The target was a DUF7041 domain-containing protein from Neoptera.

Target sequence: MASDILGTTKQGRVQVPPFWPERPAIWFAQLEGQFELAGITADKTKFYYVTSNLDQKAALEVEDIITTPPATGKYQKIKDEICKRLSVSQEQRIRQLLEGEEIGDRTPSQFLRHLRNLAGSSSIVPDDFLRTIWVSRLPRTMQAILATQDSADLNKVAELADKIKETNSCGQIAPLNWQTKSKKPTRVDK

Starting minibinder sequence: SEEEEEFMREIDRLLRALDQPMSDEEEREVFLAFLRLKFWVERYGASEPMIRGLREVFEKFLRRSQ

Modelled complex:
Amino acid sequence: MASDILGTTKQGRVQVPPFWPERPAIWFAQLEGQFELAGITADKTKFYYVTSNLDQKAALEVEDIITTPPATGKYQKIKDEICKRLSVSQEQRIRQLLEGEEIGDRTPSQFLRHLRNLAGSSSIVPDDFLRTIWVSRLPRTMQAILATQDSADLNKVAELADKIKETNSCGQIAPLNWQTKSKKPTRVDK
Amino acid sequence: SEEEEEFMREIDRLLRALDQPMSDEEEREVFLAFLRLKFWVERYGASEPMIRGLREVFEKFLRRSQ
């Protein structure tokens, strides 16, 4: 549950739903229903309800509006910008996730954490889908070994992948370079 | 703790300010200070008095804006 410092559900006359950063348009629709039930019509009052109930990440996305709100239409402005900016930010992260994150110098576990960070909430990218993406970007031989793992705990699978990588580096053929070498050419400086 | 004492002093300042007439600019400053305290608590955790203080400040804002 996003921080509920102001109360569990009720703030003044309004039952404010927990902020839903993955679906802000739905959150606003729920909030507007509560405004109508409570008889809240004042623009500044609605604005205070929104700004006080954002998580910190969303507040940073619209910090300009929070610190310097327009003289009129405060609620509609911040609603529109939250819905717009969170959708664009999430879309960009999902595109990055789908189109070409490479493992680079990361361990398999570090790479998994990076992909989870791009995916955000599990409600948008389920763990099964994330696992499929993650495995597909590991070396082929590692993919075959990990395919035999029945563990539902993706963290334990990542630990195994880390150990497999350590063992292969002791094998001394520069196969560790094959994870990054052919996908992004190294720029040759003079 | 020293941080909690400083937090509660700021809560008291905001509560006193909200008991007086304020310009739009003064009200905005008070609200921004409230938001900073709220985000501080989200980052570092809160005692029950800190949560009650934040709630009291916000409820005063709601009463003034009606």
């Amino acid at each position: 549950m996003a921080s509920d410092i102001l109360g569990t559900t009720k703030q003044g006359r309004v039952q404010v739903p927990p902020f839903w950063p993955e679906r802000p348009a739905i959150w606003f629709a729920q909030l507007e229903g509560q405004f109508e039930l409570a008889g809240i019509t004042a623009d500044k009052t609605k604005f205070y309800y929104v700004t006080s109930n954002l998580d910190q990440k969303a507040a940073l996305e619209v910090e300009d509006i929070i610190t310097t709100p327009p003289a009129t239409g405060k609620y509609q402005k911040i609603k529109d910008e939250i819905c717009k900016r969170l959708s664009v930010s999430q879309e960009q992260r999902i595109r990055q996730l789908l189109e070409g994150e490479e493992i680079g110098d990361r361990t398999p576990s570090q790479f998994l954490r990076h992909l989870r960070n791009l995916a955000g909430s599990s409600s948008i990218v389920p763990d099964d889908f994330l696992r499929t993406i993650w495995v597909s970007r590991l070396p082929r031989t590692m993919q075959a070994i990990l395919a035999t793992q029945d563990s539902a705990d993706l963290n334990k699978v990542a630990e195994l992948a880390d150990k497999i990588k350590e063992t292969n580096s002791c094998g001394q053929i520069a196969p560790l370079n094959w994870q990054t070498k052919s996908k992004k050419p190294t720029r040759v400086d003079k | 703790s020293e941080e909690e004492e400083e937090f509660m002093r700021e809560i008291d300042r905001l509560l006193r300010a909200l008991d007086q007439p304020m310009s739009d600019e003064e009200e905005r400053e008070v609200f921004l200070a409230f938001l900073r305290l709220k985000f501080w608590v989200e980052r570092y955790g809160a005692s029950e008095p800190m949560i009650r203080g934040l709630r009291e400040v916000f409820e005063k804002f709601l009463r003034r804006s009606q």

All structures and effects on binding described here were computed, not measured.

## Design 1: F34I

F34, on the binder's second helix, rested against the target's L6. The F34I mutation was expected to weaken the complex.

The variant could not be placed on the target with confidence. Isoleucine is also hydrophobic, but its shorter, branched side chain may have filled the space beside L6 less well than a flat ring.

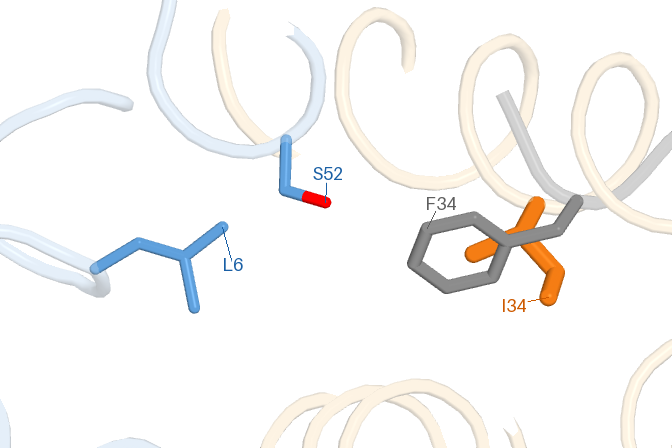
F34I near the target's L6 and S52, with the old side chain in gray, the new one in orange and target residues in blue. These views use one predicted model apiece and draw its polar contacts as dashes; the discussion ignores those that don't recur across predictions.

## Design 2: K38R

The binder's K38, on helix 2, lay against the target's S52 and hydrogen-bonded to the backbone of target residues S52 and L54. After K38R, the binder was predicted to hold on about as tightly as the working design, still the starting sequence.

Arginine kept these interactions, as suits another long, positive hydrogen-bond donor. Elsewhere, the binder's F34 and E42 lost touch with the target's L6 and I5, respectively. The mutation was not kept.

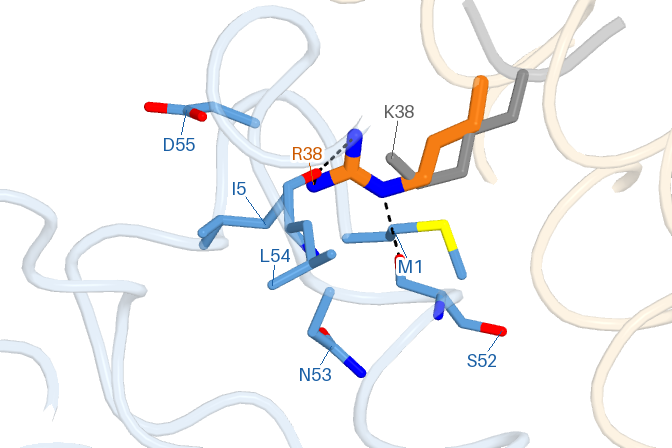
K38R with the target's I5, S52, N53, L54 and D55.

## Design 3: I51R

I51, on the binder's third helix, sat against the target's I5. The I51R variant's predicted binding paralleled that of the working design.

Arginine only grazed the target's D4 and I5, which suggested that the original hydrophobic contact contributed little. I51 was retained.

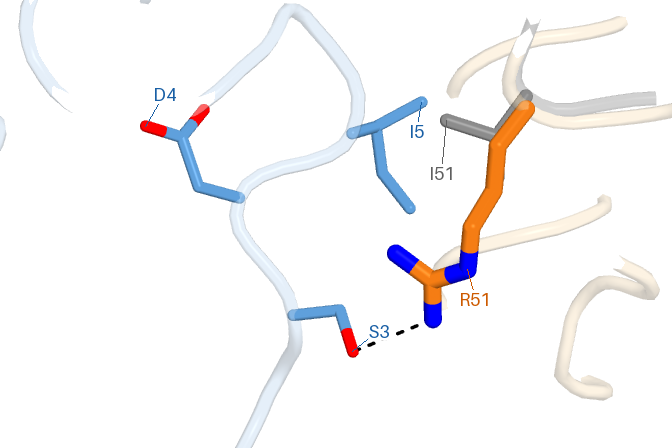
I51R beside the target's S3, D4 and I5.

## Design 4: F58S

The binder's F58, on helix 3, nestled among the target's L6, Q11, Y48, Y49 and S52. Replacing it with serine was expected to weaken the complex.

No reliable binding mode emerged. A small polar side chain probably left a gap where the ring had bridged the target's N-terminal loop and its tyrosine-bearing helix. F58 stayed.

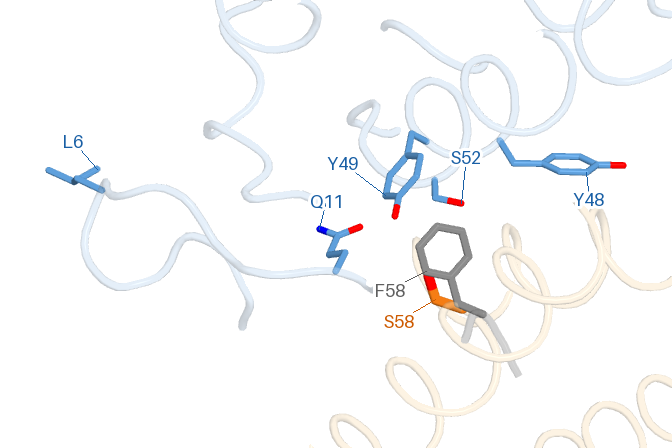
F58S among the target's L6, Q11, Y48, Y49 and S52.

## Design 5: E42Q and R55W

The binder's E42, on helix 2, touched the target's I5, while R55, on helix 3, touched the target's L6. After E42Q and R55W, the modelled grip was looser than the working design's.

The variant's position on the target was uncertain. Tryptophan may have crowded the loop around L6, or the loss of the charges may have mattered, but the mutations were not tested separately. Both were dropped.

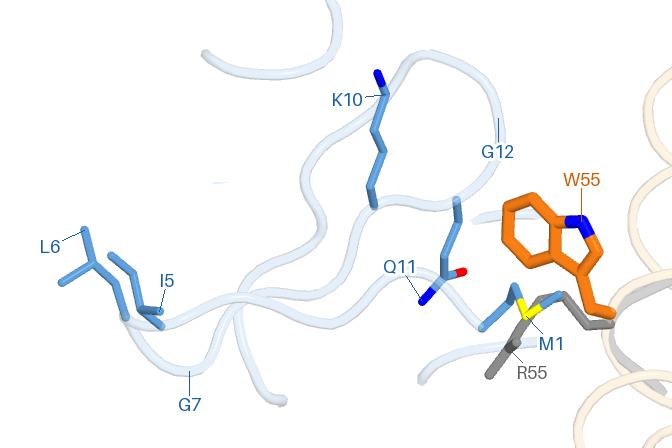
R55W near the target's I5, L6, G7, K10, Q11 and G12.

## Design 6: V41A

V41, on the binder's helix 2, also leaned on the target's I5. In predicted binding, the V41A variant outperformed the working design.

Alanine still reached I5. The binder's F39 and S65 gained contacts with the target's D55 and K44, respectively, while binder K38 no longer lay against the target's S52 but kept its hydrogen bond there. A smaller side chain that favors helices may have let the binder settle more comfortably. This variant became the working design.

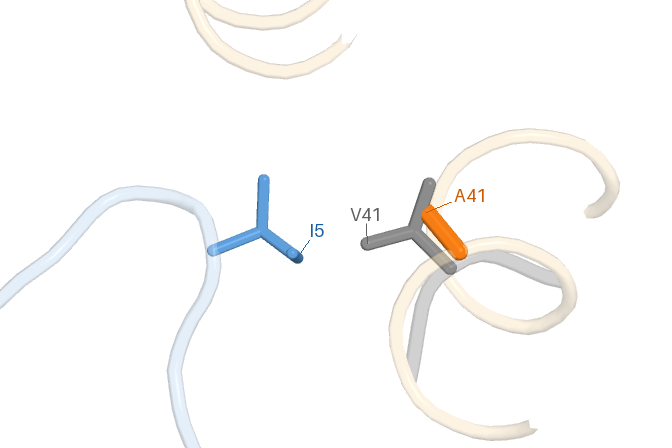
V41A next to the target's I5.

## Design 7: D24E and P49A

The binder's D24, on helix 2, only brushed the target's K44, and P49, on helix 3, had no lasting contact with the target. Together, D24E and P49A were expected to strengthen the complex.

Neither new residue touched the target consistently, so the contacts did not explain the gain. Glutamate and alanine generally suit helices better than aspartate and proline, and either might have steadied the fold. Both were carried into the working design.

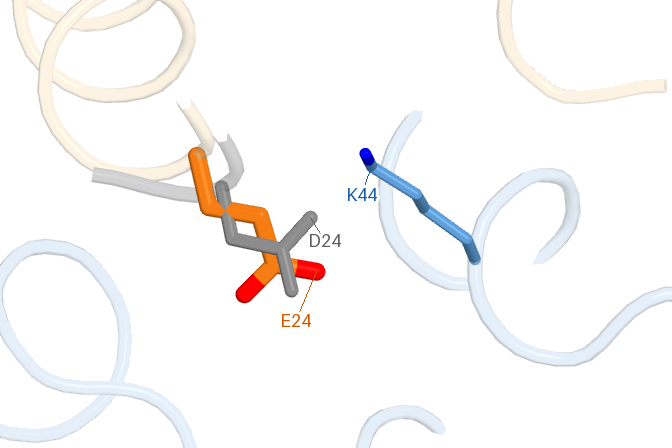
D24E and the target's K44.

## Design 8: F39M and L62H

The binder's F39, on helix 2, covered the target's D55, Q56 and A59, and L62, on helix 3, met the target's Y49. After F39M and L62H, the binder was predicted to hold on far more loosely than the working design.

No dependable complex was obtained. One mutation traded a ring for a flexible chain and the other made a hydrophobic contact more polar, and this design alone could not tell their effects apart. Neither was kept.

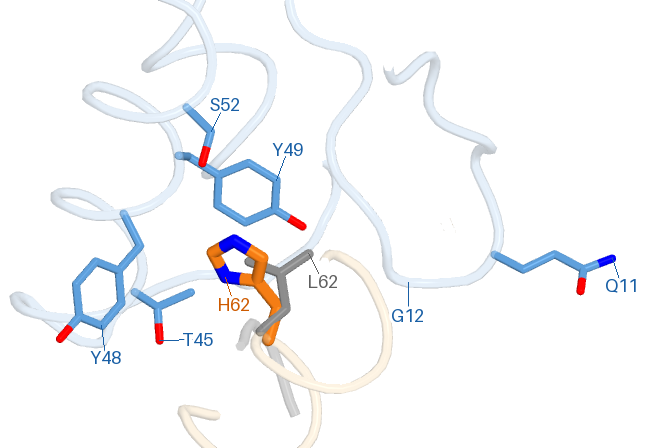
L62H with the target's Q11, T45, Y48, Y49 and S52.

## Design 9: F31V

F31, on the binder's helix 2, lay across the target's Y48 and T51. The F31V variant's computed binding fell far short of the working design's.

Its placement on the target was unresolved. Valine branches close to the backbone, which may have suited this stretch of helix, or the surface at Y48, poorly. The mutation was discarded.

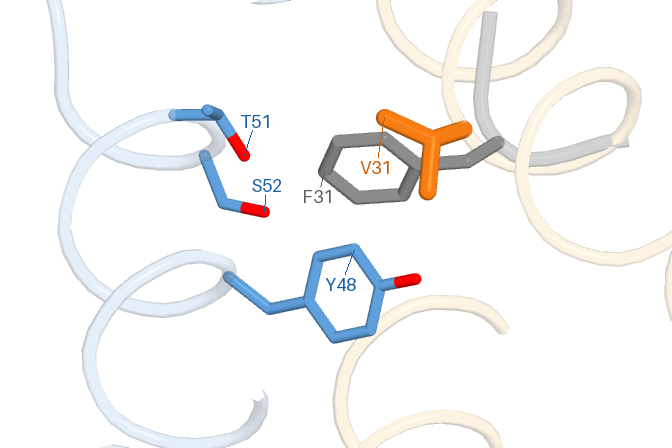
F31V facing the target's Y48, T51 and S52.

## Design 10: F31Y

The same binder residue, F31, in contact with the target's Y48 and T51, was next changed to tyrosine. This was expected to leave the strength of the complex about unchanged.

The ring kept its contacts, and tyrosine added hydrogen bonds to the target's T51 and S52 and to the backbone of Y48 and S52. However, the binder's E27 lost its hydrogen bond to the target's Y48, and binder R28 lost contact with the target's T67. These losses, or the cost of drawing a hydroxyl out of water, may have offset the new bonds. F31 remained.

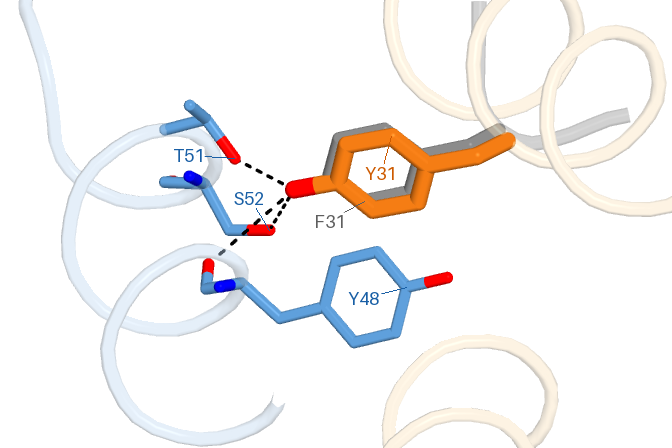
F31Y with the target's Y48, T51 and S52.

## Design 11: K38F and L54R

In the working design, binder K38 touched the target's L6 and hydrogen-bonded to the backbone of its S52. The binder's L54, on helix 3, rested on the target's I5. After K38F and L54R, the predicted hold was much looser.

The variant found no convincing position. Phenylalanine cannot donate lysine's hydrogen bond, and arginine brought a charge to a hydrophobic contact, so either could have been responsible. Both were dropped.

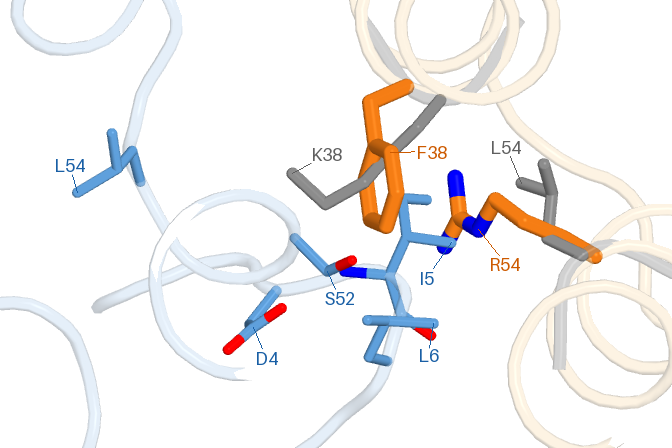
K38F and L54R, laid onto the earlier design's pose, near the target's D4, I5, L6, S52 and L54.

## Design 12: F31N and F39N

Two helix 2 phenylalanines became asparagine: F31, which touched the target's Y48 and T51, and F39, which touched its D55, Q56 and A59. The variant's modelled binding roughly matched the working design's.

The binder's N31 still met the target's Y48, while N39 only skimmed its Q56. Binder E24 gained a salt bridge to the target's K74, and binder E27 and F34 gained contacts with its K44 and L6, respectively. The E27 hydrogen bond to Y48 was lost, as were the target contacts of binder R28 and I51.

This rearrangement may have compensated for the missing rings. It also suggested that F31V had suffered from valine's shape more than from the loss of an aromatic group. The pair was not kept.

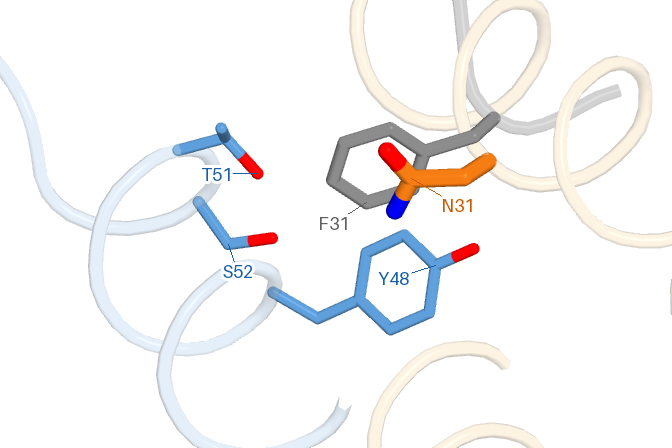
F31N beside the target's Y48, T51 and S52.

## Design 13: L35R

L35, on the binder's helix 2, made only glancing contact with the target's T51, S52 and I66. L35R was expected to weaken the complex greatly.

No trustworthy binding mode was found. Although leucine's contacts were light, a long, charged side chain may have had neither room nor a partner in this uncharged patch. L35 stayed.

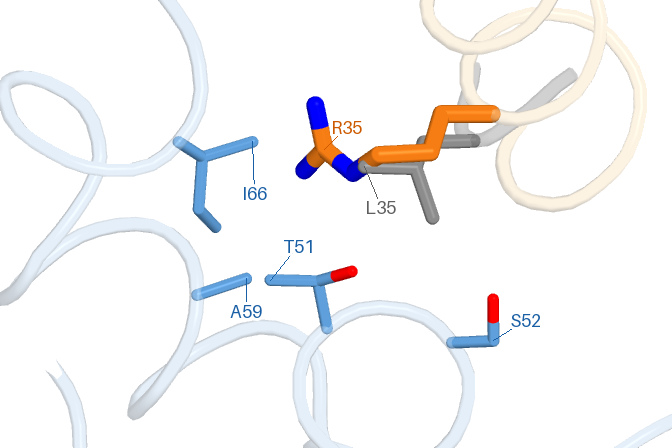
L35R among the target's T51, S52, A59 and I66.

## Design 14: K38L and L62G

These mutations replaced binder K38, which touched the target's L6 and bonded to its S52 backbone, and binder L62, which rested on its Y49. Afterwards, the binder was predicted to hold on far more loosely than the working design.

The complex could not be modelled with confidence. Leucine removed a hydrogen-bond donor, while glycine removed a hydrophobic contact and probably loosened helix 3. Their shares of the loss were unknown, and neither was kept.

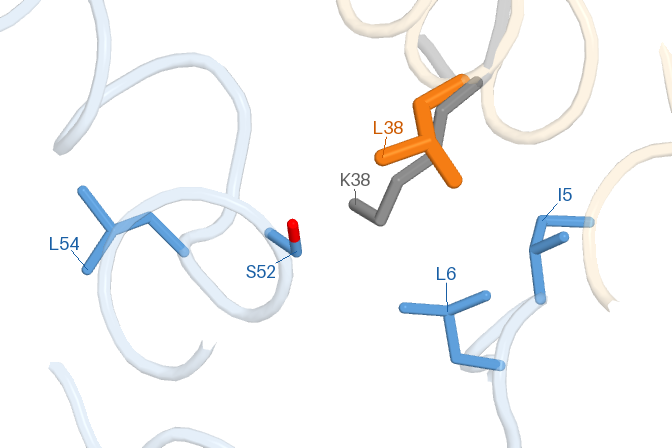
K38L, laid onto the earlier design's pose, near the target's I5, L6, S52 and L54.

## Design 15: L62H

The binder's L62, which lay against the target's Y49, was changed to histidine on its own. In predicted binding, the variant underperformed the working design by a wide margin.

Histidine touched the target's Y48 as well as Y49, but binder E27 lost its hydrogen bond to Y48, F58 lost contact with that tyrosine, and R55 came away from the target's L6. The rigid, polar ring apparently disturbed the surrounding fit. L62H could therefore have accounted for the result of design 8 without F39M, and it was discarded.

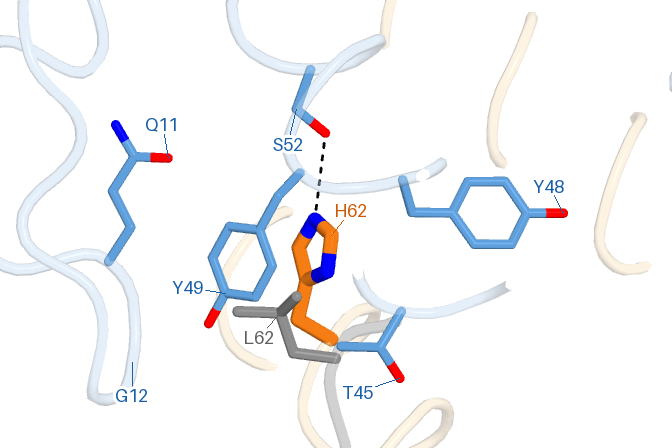
L62H alone, with the target's Q11, T45, Y48, Y49 and S52.

## Design 16: F7V and F61L

F7, on the binder's first helix, had no persistent target contact, and F61, on helix 3, pressed against the target's Y48. Together, F7V and F61L were expected to strengthen the complex greatly.

V7 stayed clear of the target, and L61 kept the Y48 contact. The binder's F34 and K38 gained contacts with the target's L6 and I5, respectively, while binder R28 and I51 lost theirs with T67 and I5. Leucine may have fitted Y48 better, or valine may have adjusted the packing of the binder's helices; neither was tested alone. Both entered the working design.

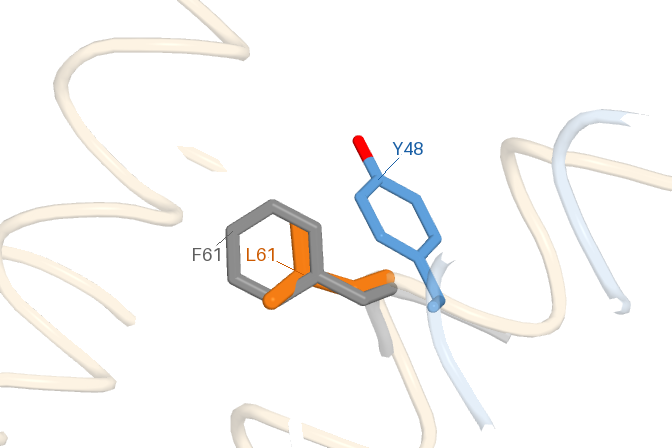
F61L against the target's Y48.

## The final design

Design 16 was the best overall, carrying F7V, D24E, V41A, P49A and F61L. It was predicted to bind far better than the starting design, with a confidently modelled interface.

Final sequence: SEEEEEVMREIDRLLRALDQPMSEEEEREVFLAFLRLKFWAERYGASEAMIRGLREVFEKLLRRSQ

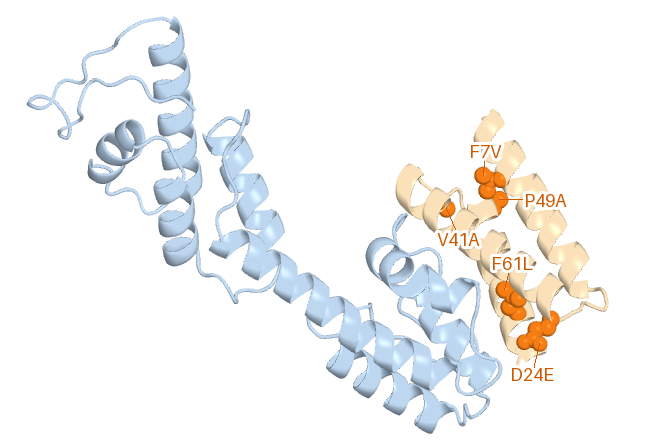
The final complex, with the target in pale blue, the binder in pale orange and side chains that differ from the start as orange spheres.

## What the target wants from a binder

The predictions favored hydrophobic cover from helices 2 and 3 over the target's I5, L6, Y48 and Y49. On the binder, that meant phenylalanine at 34 and 58, leucine at 35 and 62, and a small alanine at 41. Leucine at 61 belonged to the best combination, as did V7, E24 and A49, which lay outside the interface.

The favored polar contacts came from binder E27, paired with the target's K44 and Y48, from S65 at the target's T45, and from a long donor at 38, lysine or arginine, reaching the target's S52 backbone. Position 51 tolerated arginine, and 31 accepted tyrosine or, alongside F39N, asparagine. Extra hydrogen bonds at 31 brought no predicted gain.

The predictions argued against valine at 31, isoleucine at 34, arginine at 35, serine at 58 and histidine at 62. Hydrophobic replacements at 38, along with E42Q, L54R, R55W and L62G, were disfavored only in pairs, so their individual costs remained uncertain.